# Substitutions in a minibinder against a MarR family regulator

The target, a MarR family transcriptional regulator from Bullifex: MRYSHPKLRRINHLISELDHIYHEAALSFKLTDSEFSILYTLCVEGDGCALNQLVQYAALPKQTVNSALRKLEEGKIITLTLNGKRKKNVNLTKLGQELCLKTVIKVIELENSIFLLWGEEKSDRYIEETREYNNLMQEGLNNICKSN

The starting minibinder, 93 residues long: MSKGEKKIIKILAEEFAKFAKKHPDKLKGVDEEKIKEMKEELKKSKNIKVAIVLALLYVGVYSGGNMKLVKELLKELKEKAKKLYKKYGVKEN

Backbone model:
């Protein structure tokens, strides 16, 4: 017996497919998924992103982000600076900027091109429907998982 | 993919090539041979939307993110595609 709505299987397959597409992009650029996510997030959110924001936006465990940042720092791709409150900011070096131009920025430009093709109305509808799904999931899970 | 869709993609690839040739100073590292390569890759697109996205991607990447230039290409490709949909009896989607 199957417990799923037919549309649930369809959206799950699409989400898995998209995850695989990004994974393949990371592989083709010779980046780990974590390195790809960190560099992507720095380019989308802006250079000098705070470490805690980077952890949040990359949706990765903090230890995973820290390990990838150490590797990127060893490779001179990023630097860490203090923001005056014992919080670290992550900055791209010139070498890091050049690496991003060859890798994650191409992916960002592709994503930009899709939104441009769609136009503002379709893009906003896609964003709003996604936000609503995530909000209903969060509210429902809060109810189900309350006191757990 | 229909014969009409293939013709539209070929024509849009030519429009991209014309556009790229008009902006040599804005497209770093894109000579005539590179434009020919890009045009041939666009012709391989599986549908019209893919062709347009790849054309926009090429300009975005090689112009260093010149959004104004990308939007100019988009406008030209969309206007051309709209006329071609009617000419070849292809549904816009």
């Amino acid at each position: 017996m199957r417990y799923s709505h037919p549309k649930l299987r369809r959206i799950n397959h699409l989400i898995s497919e998209l995850d695989h597409i990004y994974h393949e992009a990371a592989l083709s650029f010779k980046l780990t998924d974590s390195e790809f996510s960190i560099l992507y997030t720095l380019c989308v959110e802006g250079d000098g992103c705070a470490l805690n924001q980077l952890v949040q936006y990359a949706a990765l465990p903090k230890q995973t982000v820290n390990s990838a940042l150490r590797k990127l720092e060893e490779g001179k791709i990023i630097t860490l600076t203090l923001n005056g409150k014992r919080k670290k900011n992550v900055n791209l070096t010139k070498l890091g900027q050049e690496l991003c131009l060859k890798t994650v920025i191409k992916v960002i430009e592709l994503e930009n091109s899709i939104f441009l093709l769609w136009g503002e109305e379709k893009s906003d509808r896609y964003i709003e429907e996604t936000r609503e799904y995530n909000n209903l999931m969060q509210e429902g899970l809060n109810n189900i998982c309350k006191s757990n | 993919m229909s014969k009409g869709e293939k013709k539209i993609i070929k024509i849009l690839a030519e429009e991209f090539a014309k556009f790229a040739k008009k902006h040599p100073d804005k497209l770093k590292g894109v000579d005539e041979e590179k434009i020919k390569e890009m045009k041939e890759e666009l012709k391989k697109s599986k549908n019209i939307k893919v062709a347009i996205v790849l054309a926009l991607l090429y300009v975005g990447v090689y112009s260093g993110g010149n959004m104004k230039l990308v939007k100019e290409l988009l406008k030209e490709l969309k206007e051309k595609a709209k006329k071609l949909y009617k000419k070849y009896g292809v549904k816009e989607n």

The site is a helical surface made of target residues L101, I105, K106, E109, L110, N112, S113, I114, L116 and L117. The binder faces it with helices 3 and 4. Every structure and outcome here is computed, and none has been checked by experiment. Each mutant is made from the parent sequence, meaning the best binder design up to that point, and is compared with it.

## 1. L56->H

Q: Compared with the parent sequence, does L56->H improve predicted binding?

A: No, predicted binding declines. Binder L56, on helix 3, rests against target S113. The histidine mutant cannot be placed reliably on the target, so its contacts are unknown. A polar ring may fit poorly here.

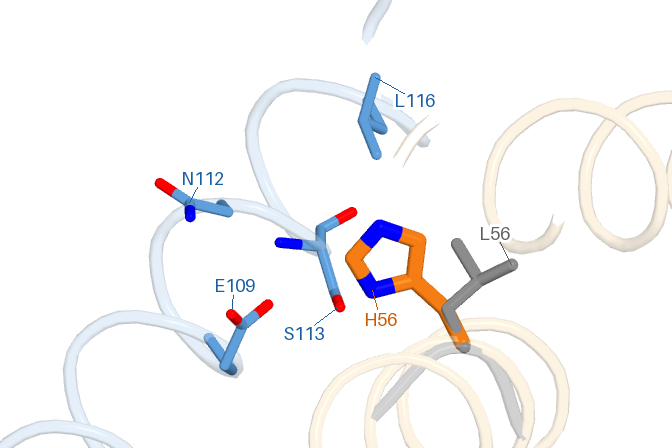
L56->H laid onto the parent's pose, with the old side chain gray, the new one orange and target E109, N112, S113 and L116 blue. Each close-up shows one of several predicted models, with close polar atoms joined by dashes; some don't hold up in repeat predictions, and the text doesn't count them.

## 2. I52->R

Q: Is the I52->R mutant expected to bind better or worse than the parent sequence?

A: Worse; expected binding drops. Binder I52, on helix 3, lies against target L117, while the mutant has no dependable bound arrangement. A charged arginine is plausibly a poor partner for that leucine.

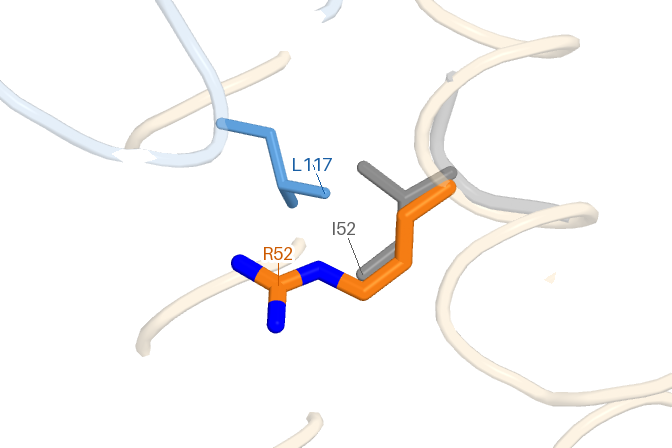
I52->R beside target L117.

## 3. L56->H and L74->E

Q: How do L56->H and L74->E affect modelled recognition of the target?

A: Modelled recognition suffers. In the parent, binder L56 meets target S113, and binder L74 on helix 4 meets target L116. The mutant's placement is uncertain. Histidine is already unfavorable alone, so the effect of putting a charge beside the target leucine cannot be separated out.

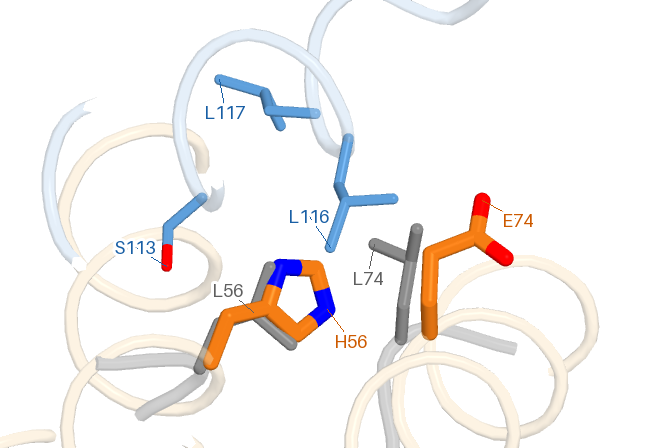
L56->H and L74->E with target S113, L116 and L117.

## 4. L57->A

Q: With L57->A swapped in, is the binder predicted to hold the target any differently?

A: Yes, it is predicted to hold on better. Binder L57, on helix 3, contacts target E109 and L110. Alanine keeps the L110 contact, and its backbone forms a hydrogen bond to target S113. The smaller side chain probably lets the helix settle closer. This mutant becomes the parent sequence.

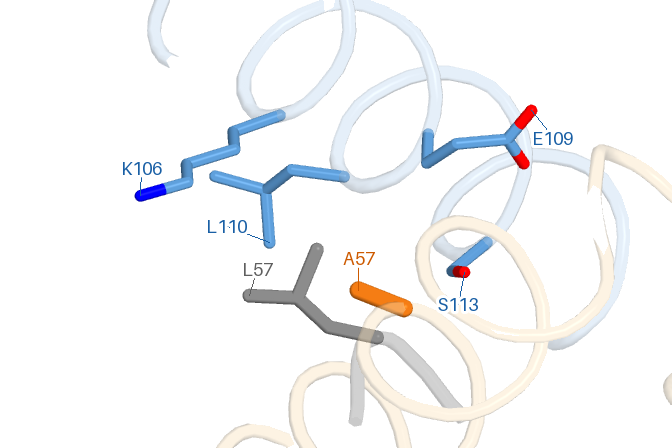
L57->A with target K106, E109, L110 and S113.

## 5. K49->M and L74->I

Q: Do K49->M and L74->I raise predicted binding?

A: No, the mutant is predicted to bind worse. On binder helix 3, methionine keeps the contact with target L117 and removes a positive charge near target K122. Binder residue 74 shifts from target L116 to L117, and binder K78 gains packing against that same L117 and a hydrogen bond to its backbone. Leaving target L116 may outweigh these gains, but neither substitution is tested alone.

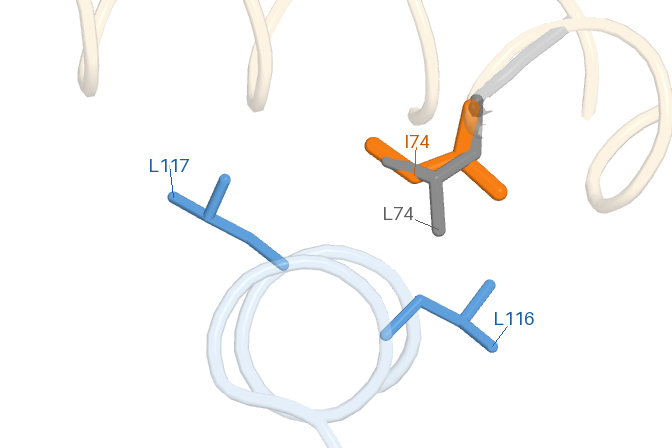
L74->I with target L116 and L117.

## 6. A57->V

Q: Is A57->V predicted to give a stronger binder, a weaker binder or no change?

A: A weaker predicted binder. Valine still touches target L110, but the backbone hydrogen bond to target S113 disappears. Binder V70 also loses target L116, although binder K78 gains a hydrogen bond to the backbone of target L117. Alanine outperforms both valine and leucine, which suggests that room is limited here.

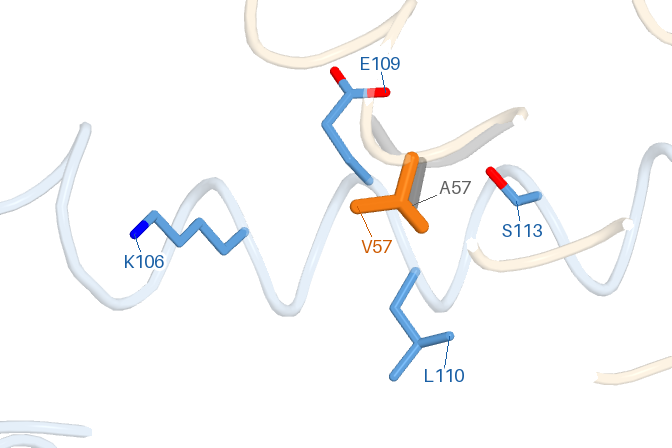
A57->V with target K106, E109, L110 and S113.

## 7. L56->Y and K78->V

Q: Relative to the parent sequence, do L56->Y and K78->V improve computed binding?

A: No, computed binding declines sharply. In the parent, binder L56 sits against target S113, and binder K78 on helix 4 only grazes target L117. No trustworthy complex emerges for the mutant. Tyrosine, like histidine, may be an awkward ring at position 56, though the valine could share the blame.

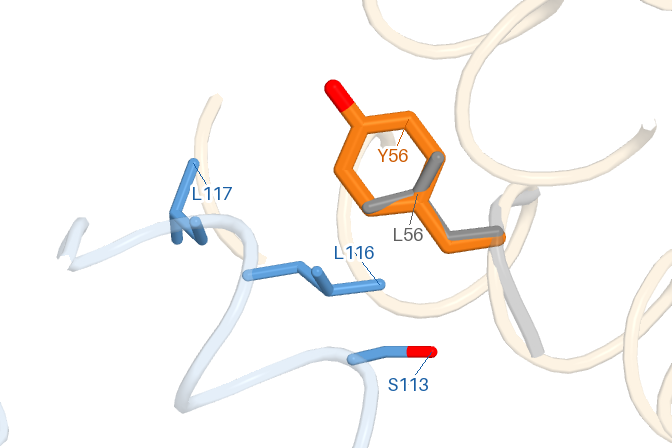
L56->Y with target S113, L116 and L117.

## 8. L56->V and Y58->D

Q: Is a mutant carrying L56->V and Y58->D expected to bind better or worse?

A: Better; expected binding improves. Binder V56 stays against target S113, while residue 58, also on helix 3, has no consistent target contact before or after. The backbone hydrogen bond to target S113 moves from binder A57 to binder V53. Binder A57 picks up target E109, and binder V70 loses its packing against target L116.

A compact valine may help the helix seat itself, but an indirect effect of the aspartate is also possible. Both substitutions enter the parent sequence.

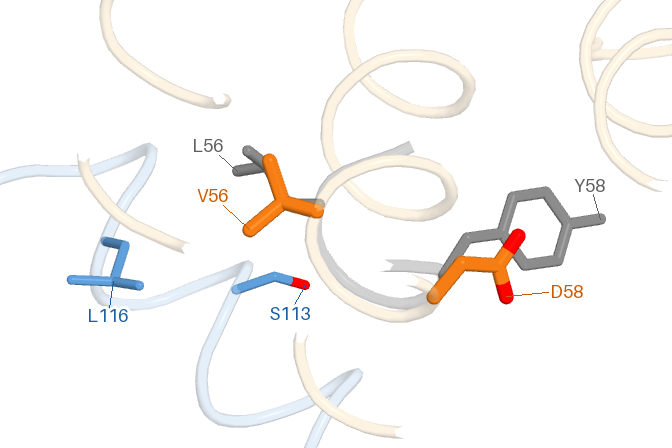
L56->V and Y58->D with target S113 and L116.

## 9. V70->F

Q: What does V70->F do to modelled recognition?

A: Modelled recognition suffers badly. Binder V70, on helix 4, only brushes target L116, whereas phenylalanine packs against it. That added contact does not explain the decline; the rigid ring may be hard to accommodate.

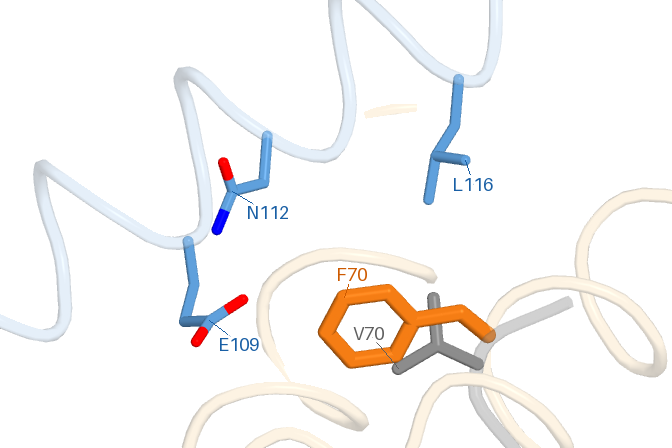
V70->F with target E109, N112 and L116.

## 10. V70->K

Q: If V70->K is swapped in, does the predicted hold on the target change?

A: Yes, the binder is predicted to hold on far better. Where valine hardly reaches target L116, lysine lies against it and forms a salt bridge with target E109. Its flexible hydrocarbon stem suits the leucine, and its positive tip suits the glutamate. Since phenylalanine also contacts the leucine yet fares poorly, charge and flexibility probably make the difference. The parent sequence takes on V70->K.

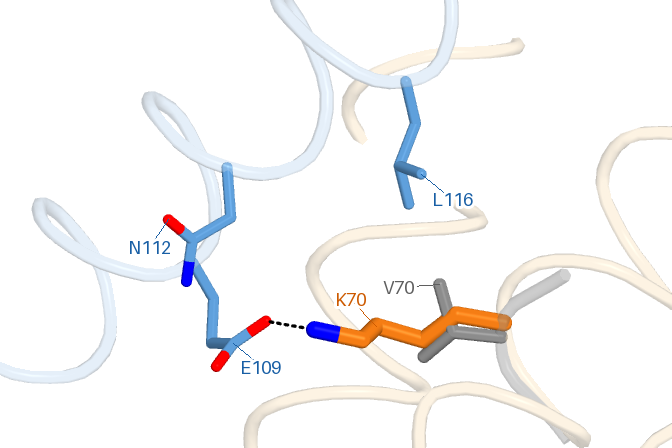
V70->K with target E109, N112 and L116.

## 11. L54->F

Q: Does L54->F make predicted binding better?

A: No, predicted binding is worse. Binder L54, on helix 3, has a marginal contact with target L110, and phenylalanine makes no lasting target contact. So small a loss leaves the cause unclear.

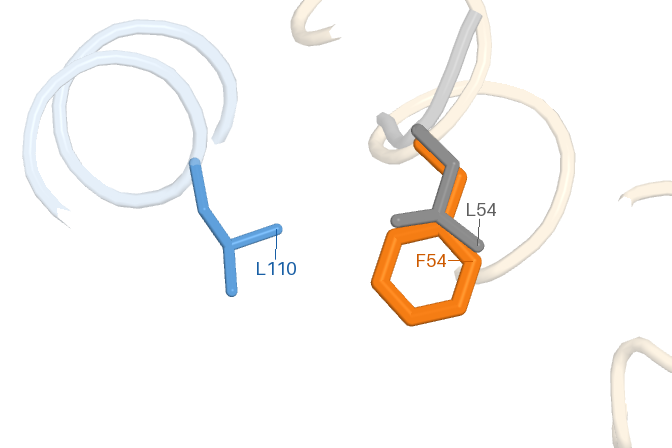
L54->F beside target L110.

## 12. I52->N and V61->G

Q: Where does the prediction put I52->N with V61->G: stronger binder, weaker binder or no change?

A: A much weaker predicted binder. In this parent, binder I52 only skims target L117, but binder V61 on helix 3 nestles among target I105, K106 and E109. The mutant's position on the target is unresolved. Glycine removes that side chain and tends to destabilize helices, making it a likely cause, although the asparagine may contribute.

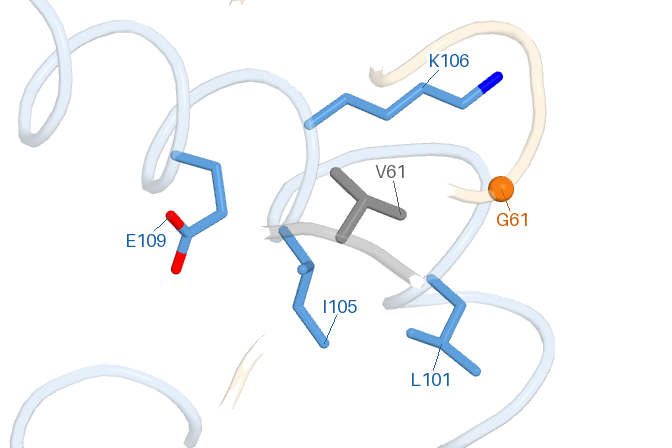
V61->G laid onto the parent's pose, with target L101, I105, K106 and E109.

## 13. V56->N and V61->E

Q: Against the parent sequence, do V56->N and V61->E improve predicted binding?

A: No, predicted binding falls steeply. Binder N56 keeps the contact with target S113 and adds a hydrogen bond to it, and binder K70 also bonds to that serine. Binder E61 lies against target K106 and forms a salt bridge with it, but loses valine's contacts with target I105 and E109. The new bonds may not repay the lost packing and the cost of taking polar groups out of water. Neither substitution can be blamed alone.

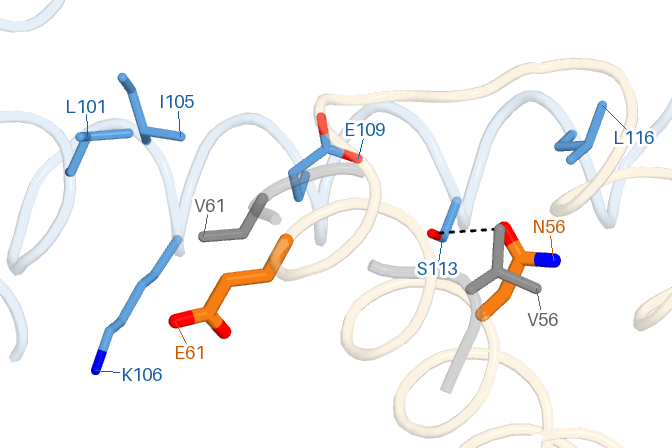
V56->N and V61->E with target L101, I105, K106, E109, S113 and L116.

## 14. K78->Q

Q: Is the K78->Q mutant expected to bind better or worse?

A: Neither; expected binding is about the same. Lysine and glutamine both make only glancing contact with target L117, so this charge seems to matter little. The parent sequence keeps K78.

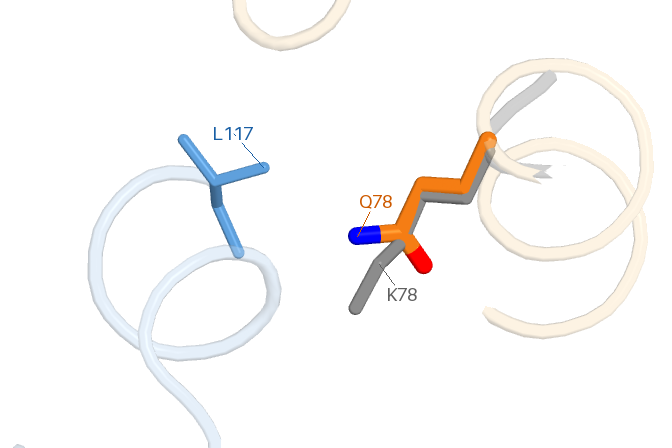
K78->Q beside target L117.

## 15. V53->N

Q: How does V53->N affect modelled recognition of the target?

A: Modelled recognition suffers greatly. Binder V53, on helix 3, fits against target L110, S113, I114 and L117. Asparagine retains only the S113 packing, while forming hydrogen bonds to that serine and to the backbone of target I114. Binder K78 also gains one to the backbone of target L117. These bonds appear to be poor compensation for losing a nonpolar fit in a largely hydrophobic patch.

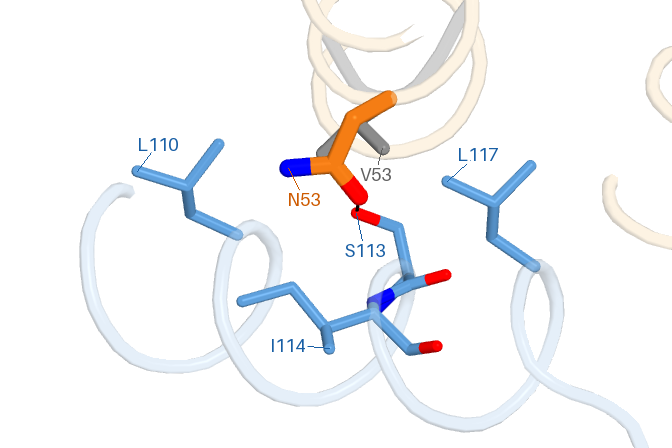
V53->N with target L110, S113, I114 and L117.

## The final design

The best design is mutant 10, which carries L56->V, L57->A, Y58->D and V70->K. It is predicted to bind far better than the start, and its interface is modelled with confidence.

Its sequence: MSKGEKKIIKILAEEFAKFAKKHPDKLKGVDEEKIKEMKEELKKSKNIKVAIVLAVADVGVYSGGNMKLKKELLKELKEKAKKLYKKYGVKEN

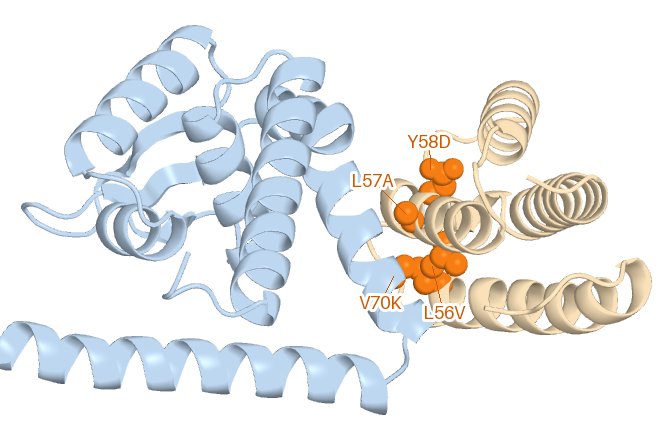
The final complex, with the target pale blue, the binder pale orange and side chains that differ from the start as orange spheres.

## What this target wants from a binder

The predictions favor compact, nonpolar side chains along binder helix 3. Binder V53 covers target L110, S113, I114 and L117, binder V56 meets target S113, and binder V61 covers target I105, K106 and E109. Position 57 does best with alanine, which touches target E109 and L110 and bonds through its backbone to target S113.

On helix 4, they favor lysine at position 70, pairing with target E109 while lying against target L116. Binder M67, K71 and L74 also surround that leucine, and binder K49 and L74 meet target L117.

The predictions disfavor rings at binder positions 54, 56 and 70, larger side chains at 57, arginine at 52 and asparagine at 53. Replacing binder V61 or L74 also looks risky, though that evidence comes only from paired substitutions. Extra hydrogen bonds and salt bridges are not favored where they come at the expense of the packing made by binder V53 or V61.